# Side-chain changes in a nanobody against a DUF1491 family protein

The target is a DUF1491 family protein from Alphaproteobacteria.

Target sequence: MSARLKTEIWVAAMIRRYEAQGVPVMVIAKGDVDGGAVLVKHNRFAAGCRLYAQVRTPEGAAAWMAVAGGDKAGDDARAQEMACDDYIRRERDIDPDVWAIEVEDARGVFTPDGAVVS

Starting nanobody, numbered sequentially like the target: QVQLQESGGGLVQAGGSLRLSCAASGGTFSIYIIGWFRQAPGKEREFVAASLWNSDVAYYADSVRGRFTISRDNAKNTVYLEMNSLKPEDTAVYYCAAGRRRGLIDLPEEGFDFWGQGTQVTVSS

In silico complex, binder last:
């Protein structure tokens, strides 16, 4: 049994989970299907935008880590989204194996489990 | 393969500060997680901090959060650990490590493929 899930499968499962809740999810940049790291753009439109990555903590638990946008980019939702998009572009310029996924969640039904670290 | 070399360790009094450096050769840091671990005498090696992306995005162990800061200088292919408000409990050999970024980001030791030889930090009371 593999200890690590293919990235393509993980992405598909995430899409299916949120589509079942009526939350549009789209792949905005495809990376390496086997092992590409994933950036998740949580777009709440007027309520803001934050970019996340999932981590396995040193204790072995899954957690979500904020990597861009949100309060760090100011209070303006457009500025927060621009910070997320700029971050995705810069990281993919360096490492095209990285995936970017957008969750369009106006109502706020996406709730990352675990710790959120800035 | 990436090779890592730590420097900046030494003896410091409690409340003091040190800055550790981790320089890479034989490869670039830009596609790796870079982490710091430490091992005190008689204890298992434990996670301290990691720089996960090419910006100021980092994860810290609870015991060092607010006191330690990790940063990258990609032009120098170097990662730093700025350690402030040091306590005797911070006494340990500090190791730099690099791991490839994968689907989810792995912070346990098993997520890191390349390791430095370590640098001693001693905090006296």
């Amino acid at each position: 049994m593999s200890a690590r899930l293919k990235t393509e499968i993980w992405v598909a499962a995430m899409i299916r989970r949120y589509e079942a809740q009526g939350v549009p999810v789209m792949v905005i940049a495809k990376g390496d299907v086997d092992g590409g790291a994933v950036l998740v753009k949580h777009n709440r439109f007027a309520a803001g935008c934050r970019l996340y990555a999932q981590v396995r903590t040193p204790e072995g638990a899954a957690a979500w880590m904020a990597v861009a946008g949100g309060d760090k980019a100011g209070d303006d939702a457009r500025a927060q989204e621009m910070a997320c998009d700029d971050y995705i572009r810069r990281e993919r310029d360096i490492d095209p194996d990285v995936w970017a996924i957008e969750v369009e969640d106006a109502r706020g039904v996406f709730t990352p489990d675990g710790a959120v670290v800035s | 393969q990436v090779q890592l070399q730590e420097s900046g360790g030494g003896l410091v009094q409690a409340g003091g500060s040190l800055r550790l450096s981790c320089a890479a050769s034989g490869g670039t840091f830009s596609i790796y997680i870079i982490g710091w671990f430490r091992q005190a005498p008689g204890k298992e090696r434990e996670f301290v901090a990691a720089s996960l992306w090419n910006s100021d995005v980092a994860y810290y162990a609870d015991s060092v959060r607010g006191r330690f800061t990790i940063s990258r200088d990609n032009a120098k292919n170097t990662v730093y650990l700025e350690m402030n408000s040091l306590k005797p409990e911070d006494t340990a050999v500090y190791y730099c490590a690099a791991g490839r970024r994968r689907g989810l980001i792995d912070l346990p030791e098993e997520g890191f493929d390349f390791w430095g030889q370590g640098t001693q930090v001693t905090v006296s009371s």

All structures and outcomes below are computed predictions, and none has been confirmed by experiment.

## Trial 1: I105K

I105K, in CDR3, ranks far lower than the starting design, which serves as the first reference. The binder's Ile105 rests against target Val55 and forms main-chain hydrogen bonds with Gln54 and Arg56 on the same target strand. With lysine, no reliable complex is predicted. A positive charge probably suits neither the nonpolar valine nor the neighbouring arginine.

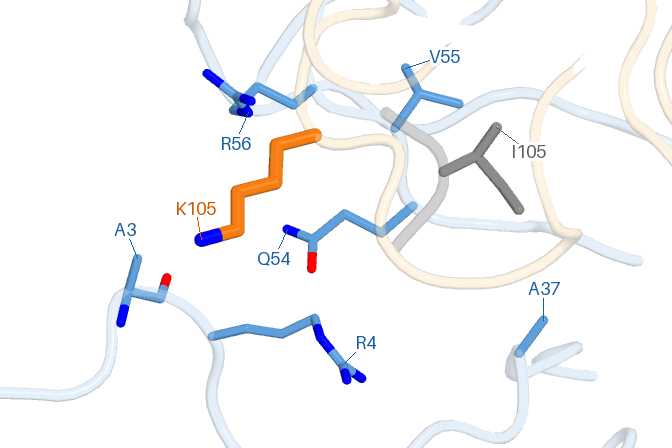
I105K overlaid on the reference pose near target Gln54, Val55 and Arg56, with the old side chain gray, the new one orange and target residues blue. Only one of the repeated predictions is pictured each time, with dashes for its possible hydrogen bonds; the text counts only contacts that most of the models share.

## Trial 2: L52Q

Predicted affinity falls sharply with L52Q in CDR2. The original leucine makes a hydrophobic contact with the target's Met65, whereas the glutamine variant cannot be placed with confidence. The two side chains are similar in size, so the likely difficulty is a polar amide facing a nonpolar surface.

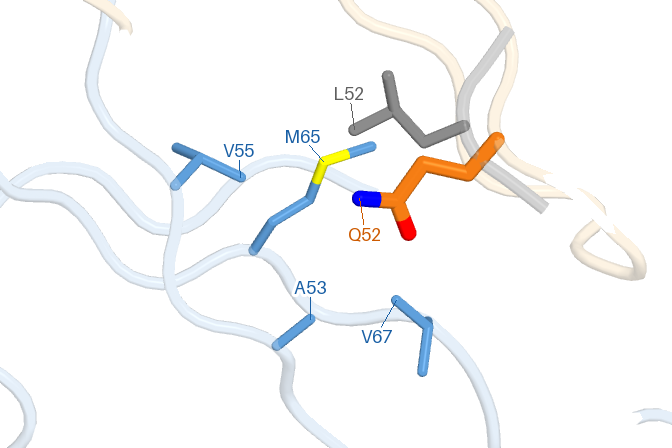
L52Q overlaid on the reference pose, with target Ala53, Val55, Met65 and Val67.

## Trial 3: R102Y

The CDR3 change R102Y ranks far worse than the reference. The binder's Arg102 lies near target Arg4, so removing its charge might be expected to relieve repulsion. Instead, the tyrosine variant has no dependable binding mode, a result the contacts do not explain.

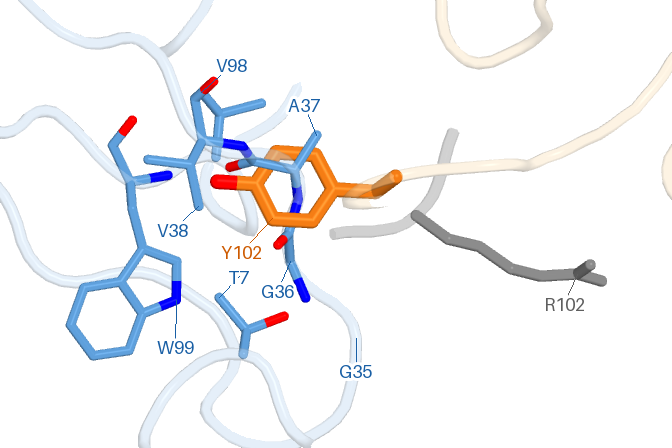
R102Y on the reference pose, near target Gly35, Gly36, Ala37 and Trp99.

## Trial 4: S55G

S55G, in CDR2, leaves predicted affinity essentially unchanged and is not kept. Serine touches and hydrogen-bonds to Tyr87 on a target helix, while glycine makes no lasting contact. The backbone of the binder's Asn54 picks up a bond to that tyrosine, although Asn54 loses target Ile94, and binder Leu107 gains contact with target Val55. These adjustments may offset the missing hydroxyl.

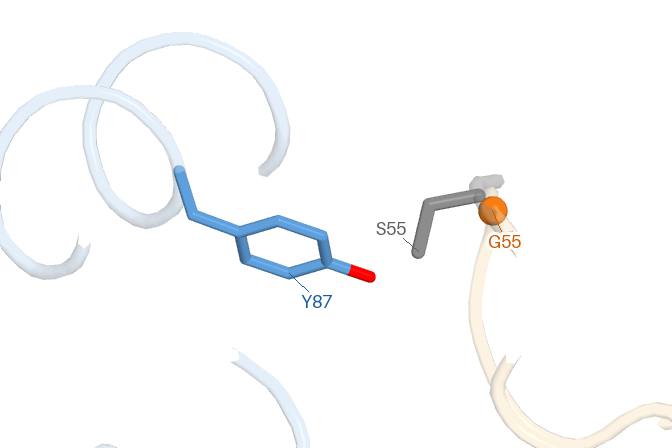
S55G beside target Tyr87.

## Trial 5: S55A, D56N, R102E and L107M

Together, S55A and D56N in CDR2 and R102E and L107M in CDR3 rank far lower. The first two remove the hydroxyl that bonds to target Tyr87 and the charge that pairs with target Lys72. The others reverse the charge near target Arg4 and replace the leucine lying against target Thr57 and Pro58. No trustworthy pose emerges, and the loss cannot be assigned to one change.

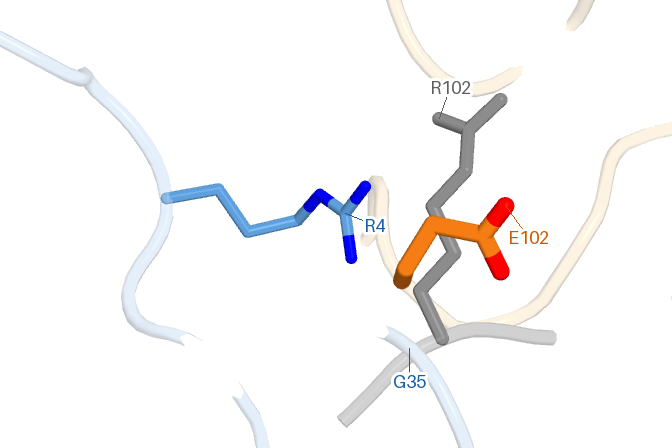
R102E superimposed on the reference pose, with target Arg4 and Gly35.

## Trial 6: R102L

With R102L alone, predicted affinity drops steeply. Leucine removes the like-charge pairing with target Arg4, yet the nanobody's placement becomes uncertain. Since aromatic and aliphatic replacements both fare badly, arginine may contribute something the contacts do not show, such as support for the shape of CDR3.

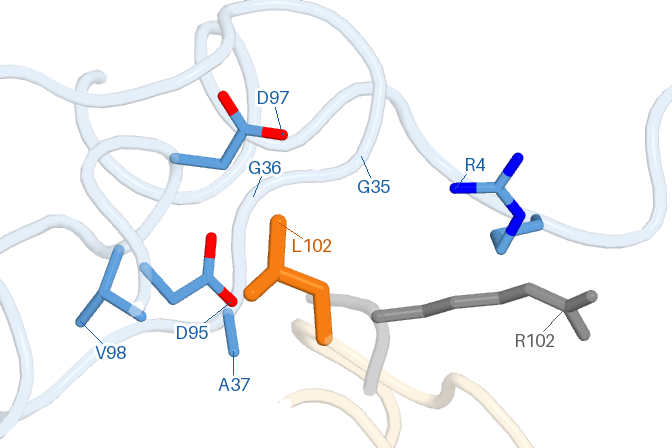
R102L on the reference pose, near target Arg4, Asp95 and Asp97.

## Trial 7: D56E, R102K, G103S and L107F

The combination of D56E, R102K, G103S and L107F ranks far worse, although every charge is preserved. In the reference, binder Asp56 pairs with target Lys72, binder Gly103 bonds to the main chain of target Gly35 and Gly36, and binder Leu107 bonds to that of target Arg56. The variant yields no convincing complex. Serine may restrict a turn that needs glycine, but its effect is not isolated.

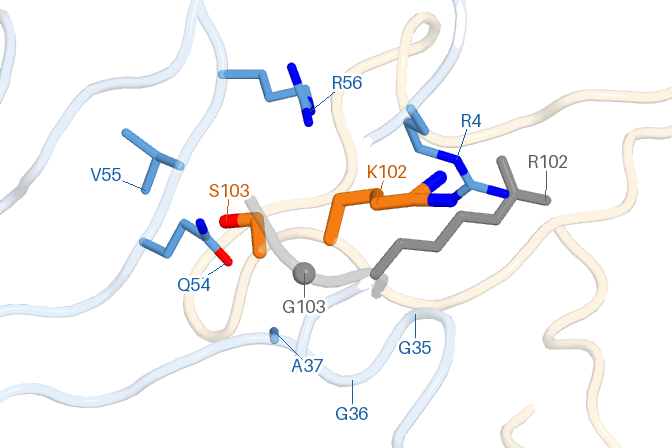
R102K and G103S, with target Arg4, Gly35, Gly36 and Ala37.

## Trial 8: R101K

R101K, in CDR3, causes a large fall in predicted affinity. Arginine forms salt bridges with both Glu91 and Asp95 of the target, while lysine keeps only the first. The binder's Asn54 also loses its hydrogen bonds and contact with target Glu91. In this pose, the broad guanidinium group appears to sustain a polar network that a single amine cannot.

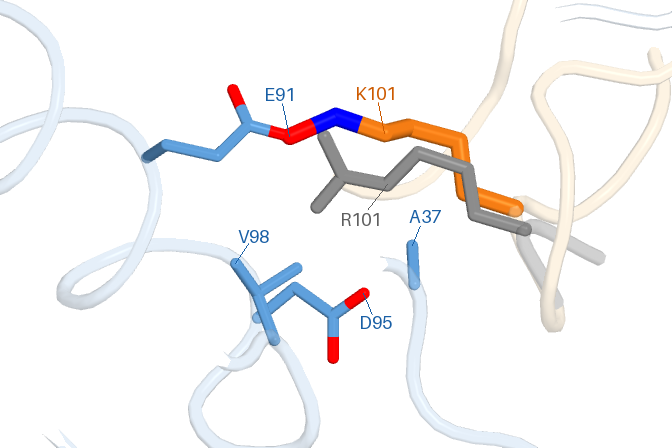
R101K, with target Ala37, Glu91, Asp95 and Val98.

## Trial 9: P108A

P108A, in CDR3, ranks higher and becomes the reference. Proline touches the target's Arg56, Thr57 and Pro58, whereas alanine touches only Arg56, and the pose shifts. The binder's framework Arg65 now bonds to the backbone of target Ser118, its Gly103 backbone bonds to target Asp95, and its Ile105 reaches target Ala53.

In exchange, binder Ile31, Leu52 and Trp53 lose their packing against target Asp95, Met65 and Leu39, respectively. Removing the rigid ring plausibly lets the loop settle into a better overall fit, even though position 108 itself touches less.

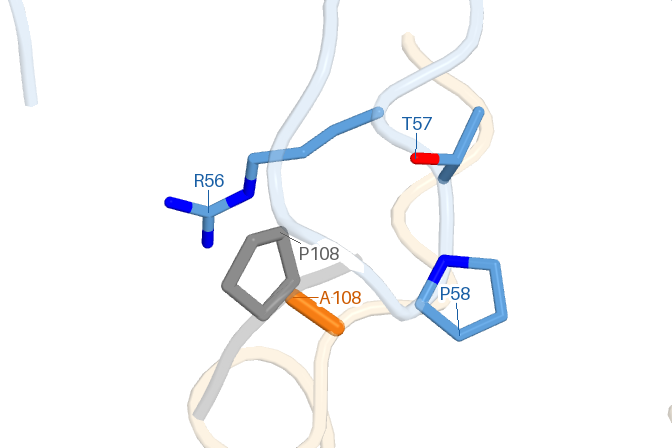
P108A beside target Arg56, Thr57 and Pro58.

## Trial 10: R101H, G103D, I105T and L107Y

Against the new reference, the CDR3 changes R101H, G103D, I105T and L107Y rank far lower. They remove the arginine paired with target Glu91, put an acid at the position bonded to target Asp95, and add hydroxyls at two positions facing target Val55. Charge repulsion and lost hydrophobic contact are both plausible causes, but there is no reliable structure with which to distinguish them.

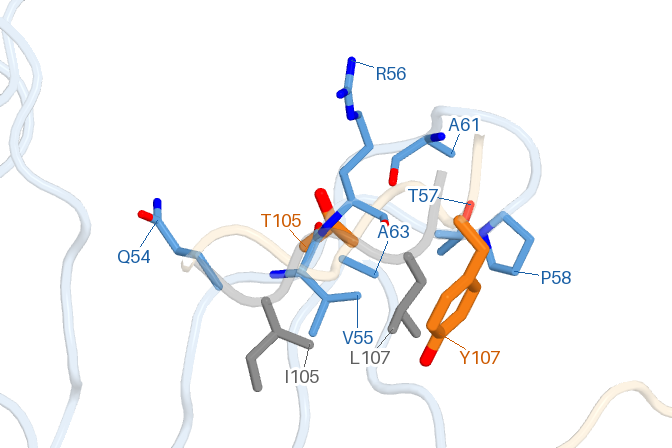
I105T and L107Y overlaid on the reference pose, along target Gln54 to Pro58.

## Trial 11: W53F, V57F, Y59G and L104N

Predicted affinity falls when W53F, V57F and Y59G in CDR2 are combined with L104N in CDR3. Binder position 53 loses a faint contact with target Arg90, and the larger Phe57 leaves target Met65 to spread over Ala66, Val67, Ala68 and Lys72. Binder Tyr59 covers target Pro58, Met65 and Val117, but glycine only grazes the methionine. Binder Asn104 trades target Gln54 and Val55 for Ala37.

New hydrogen bonds from binder Asn54 and Ser55 to target Arg90 and Val67, respectively, do not compensate. Lost nonpolar contact at positions 59 and 104 is a reasonable, though unisolated, explanation.

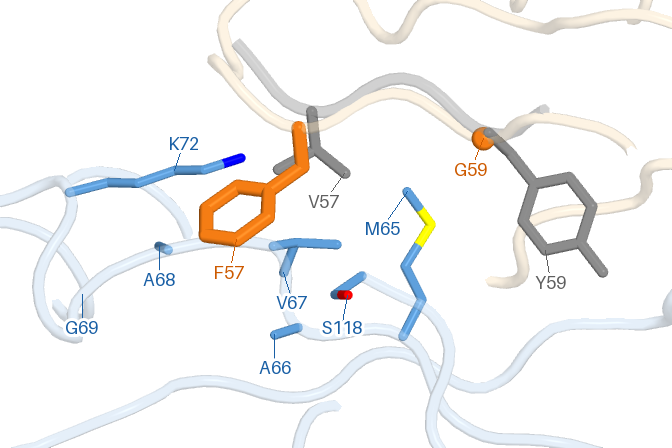
V57F and Y59G, with target Met65, Val67, Lys72 and Ser118.

## Trial 12: I31N, I33P, N54R and L104I

Predicted affinity rises with I31N, I33P, N54R and L104I, and all four join P108A in the reference. In CDR1, position 31 still only brushes target Ile94, and position 33 still has no stable contact. In CDR2, Asn54 touches just Arg90 of the target, whereas arginine lies along the helix at Tyr87, Arg90 and Glu91, bonding to Arg90 through its backbone and forming a salt bridge with Glu91. In CDR3, Ile104 keeps target Gln54 and exchanges Val55 for Arg56.

Elsewhere, binder Ser55 and Arg102 gain bonds to the backbones of target Val67 and Ile94, respectively, and binder Tyr59 reaches target Ser118. Binder Arg101 gives up its bridge to target Glu91, and binder Ile105 leaves target Ala53. Wider coverage of the helix may help, but no single change can take the credit.

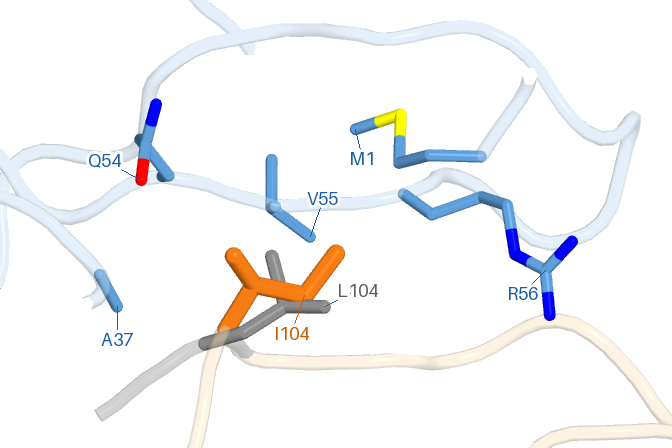
L104I, with target Ala37, Gln54, Val55 and Arg56.

## Trial 13: L107F

On its own, L107F ranks level with the reference, so leucine stays. Phenylalanine preserves the main-chain bond to target Arg56 and the contacts with Val55 and Pro58, and it also reaches Met65. Binder Leu52 closes on target Met65 and Val67, as does binder Asn31 on target Ile94. The site appears to have room for a ring, but the added contacts bring no clear predicted benefit.

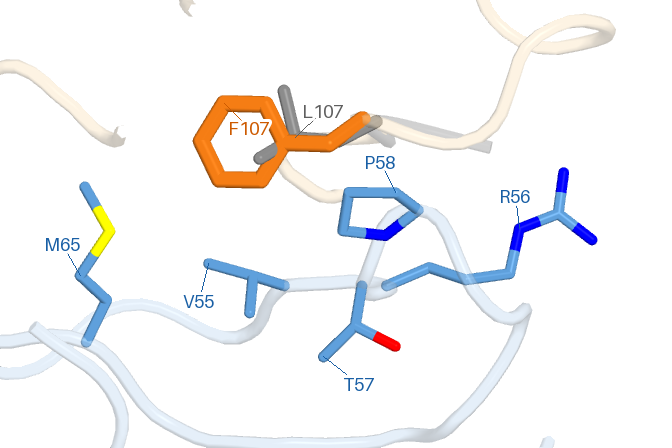
L107F among target Val55, Arg56, Pro58 and Met65.

## Trial 14: L52V

Predicted affinity holds steady with L52V, which is not carried forward. In this reference, leucine only skims target Met65 and Val67. Valine makes similarly light contact with target Met65 and Tyr87, while binder Ile105 regains target Ala53. Set beside L52Q, this suggests that nonpolar character matters more than exact size, although glutamine was tested before the pose shifted.

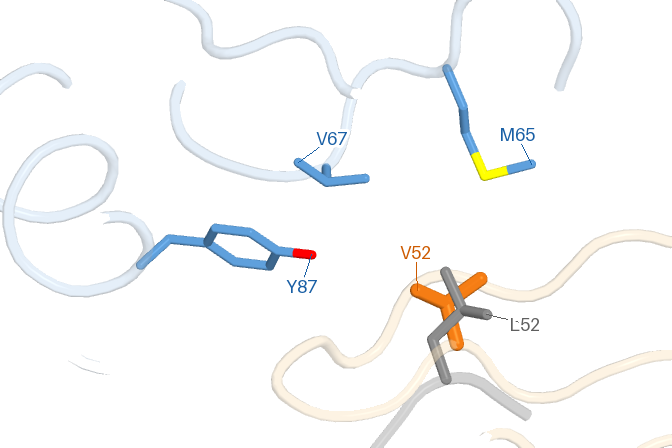
L52V, with target Met65, Val67 and Tyr87.

## Trial 15: A108G

A108G ranks lower than the reference. Alanine sits against target Arg56, whereas glycine has only marginal contact with Arg56, Thr57 and Pro58, and the binder's neighbouring Leu107 loses target Val55. Alanine thus outranks both proline and glycine, perhaps because it offers a methyl group without the constraint of one or the flexibility of the other.

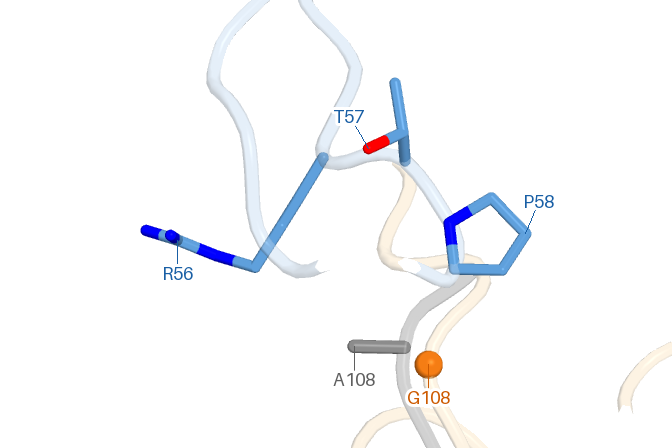
A108G beside target Arg56, Thr57 and Pro58.

## Trial 16: R54Q

R54Q makes no appreciable difference to the ranking, and arginine is retained. Glutamine still lies along target Tyr87, Arg90 and Glu91 and keeps the backbone bond to Arg90. Hydrogen bonds to Arg90 and Glu91 replace the salt bridge. A long polar side chain therefore seems sufficient here, with or without a charge.

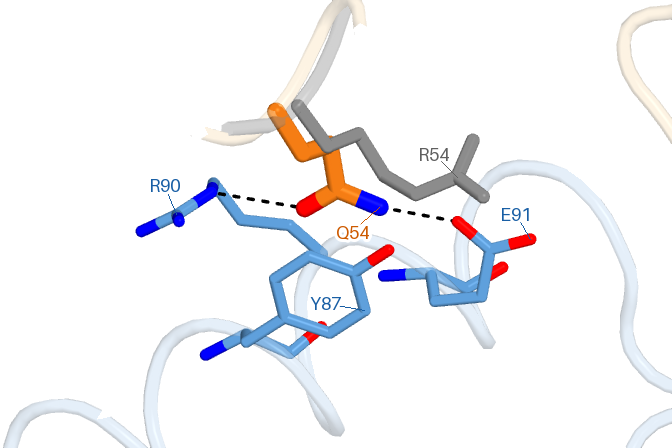
R54Q, with target Tyr87, Arg90 and Glu91.

## Trial 17: I104T

The CDR3 change I104T lowers predicted affinity. Isoleucine contacts target Gln54 and Arg56, while threonine contacts Gln54 and Val55. Binder Tyr59 and Ala108 also lose their contacts with target Ser118 and Arg56, respectively. Both side chains branch at the beta carbon, so the loss probably reflects threonine's smaller size or greater polarity.

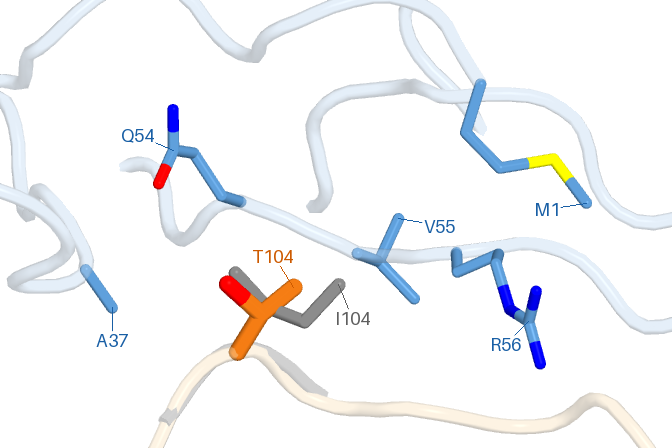
I104T near target Gln54, Val55 and Arg56.

## Trial 18: L52F, R101E, R102M and I104T

A variant carrying L52F, R101E, R102M and I104T ranks far worse. Binder Phe52 sits more firmly on target Met65, and Glu101, like the arginine it replaces, scarcely reaches target Ile94. Binder Met102 keeps contact with target Asp95 but cannot donate the hydrogen bond to the Ile94 backbone. The contact losses seen with I104T recur, binder Trp53 leaves target Ile94, and binder Ile105 gains target Met65.

The fall exceeds that of I104T alone, which implicates at least one other change. Removing two positive charges near the target's Asp95 is one possible cause.

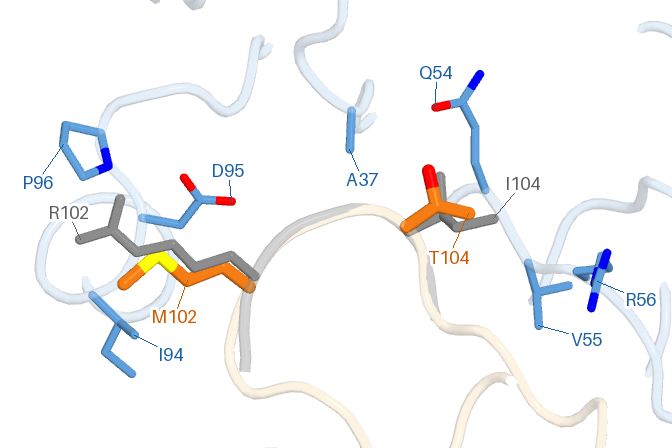
I104T and R102M, with target Gln54, Val55, Arg56, Ile94 and Asp95.

## The resulting design

The best design is that of trial 12, carrying I31N, I33P, N54R, L104I and P108A. It ranks far higher than the starting nanobody, and its interface is predicted with confidence.

Final sequence: QVQLQESGGGLVQAGGSLRLSCAASGGTFSNYPIGWFRQAPGKEREFVAASLWRSDVAYYADSVRGRFTISRDNAKNTVYLEMNSLKPEDTAVYYCAAGRRRGIIDLAEEGFDFWGQGTQVTVSS

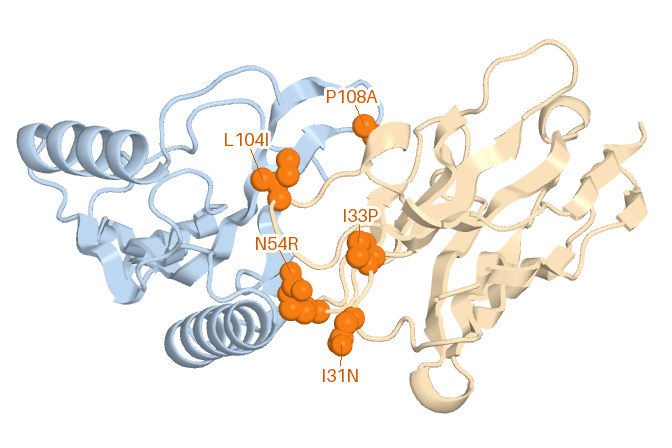
The final complex, with the target pale blue, the binder pale orange and the side chains that differ from the start as orange spheres.

## What the predictions favor

The modelled interface centres on CDR3 lying along the target strand from Gln54 to Arg56. Binder Ile105 and Leu107 supply main-chain hydrogen bonds, and Asp106 pairs with target Arg56. The predictions favor hydrophobic side chains along this stretch: isoleucine at 104 and 105, leucine or phenylalanine at 107, and a small alanine at 108. They also favor keeping binder Arg101, Arg102 and Gly103, although the arginines were changed singly only in the starting design and the glycine never was.

In CDR2, the preference is for a long polar residue, arginine or glutamine, at 54 against the target helix, and for leucine or valine at 52. Binder Trp53, Val57 and Tyr59 cover nonpolar surface at target Ile94, Met65, Val67 and Pro58, but they were tested only together. Framework Phe47 and Arg65 add contacts whose importance is untested.

The changes to avoid are lysine at 105, glutamine at 52, threonine at 104, proline or glycine at 108, and replacement of Arg102 merely because a like charge lies nearby.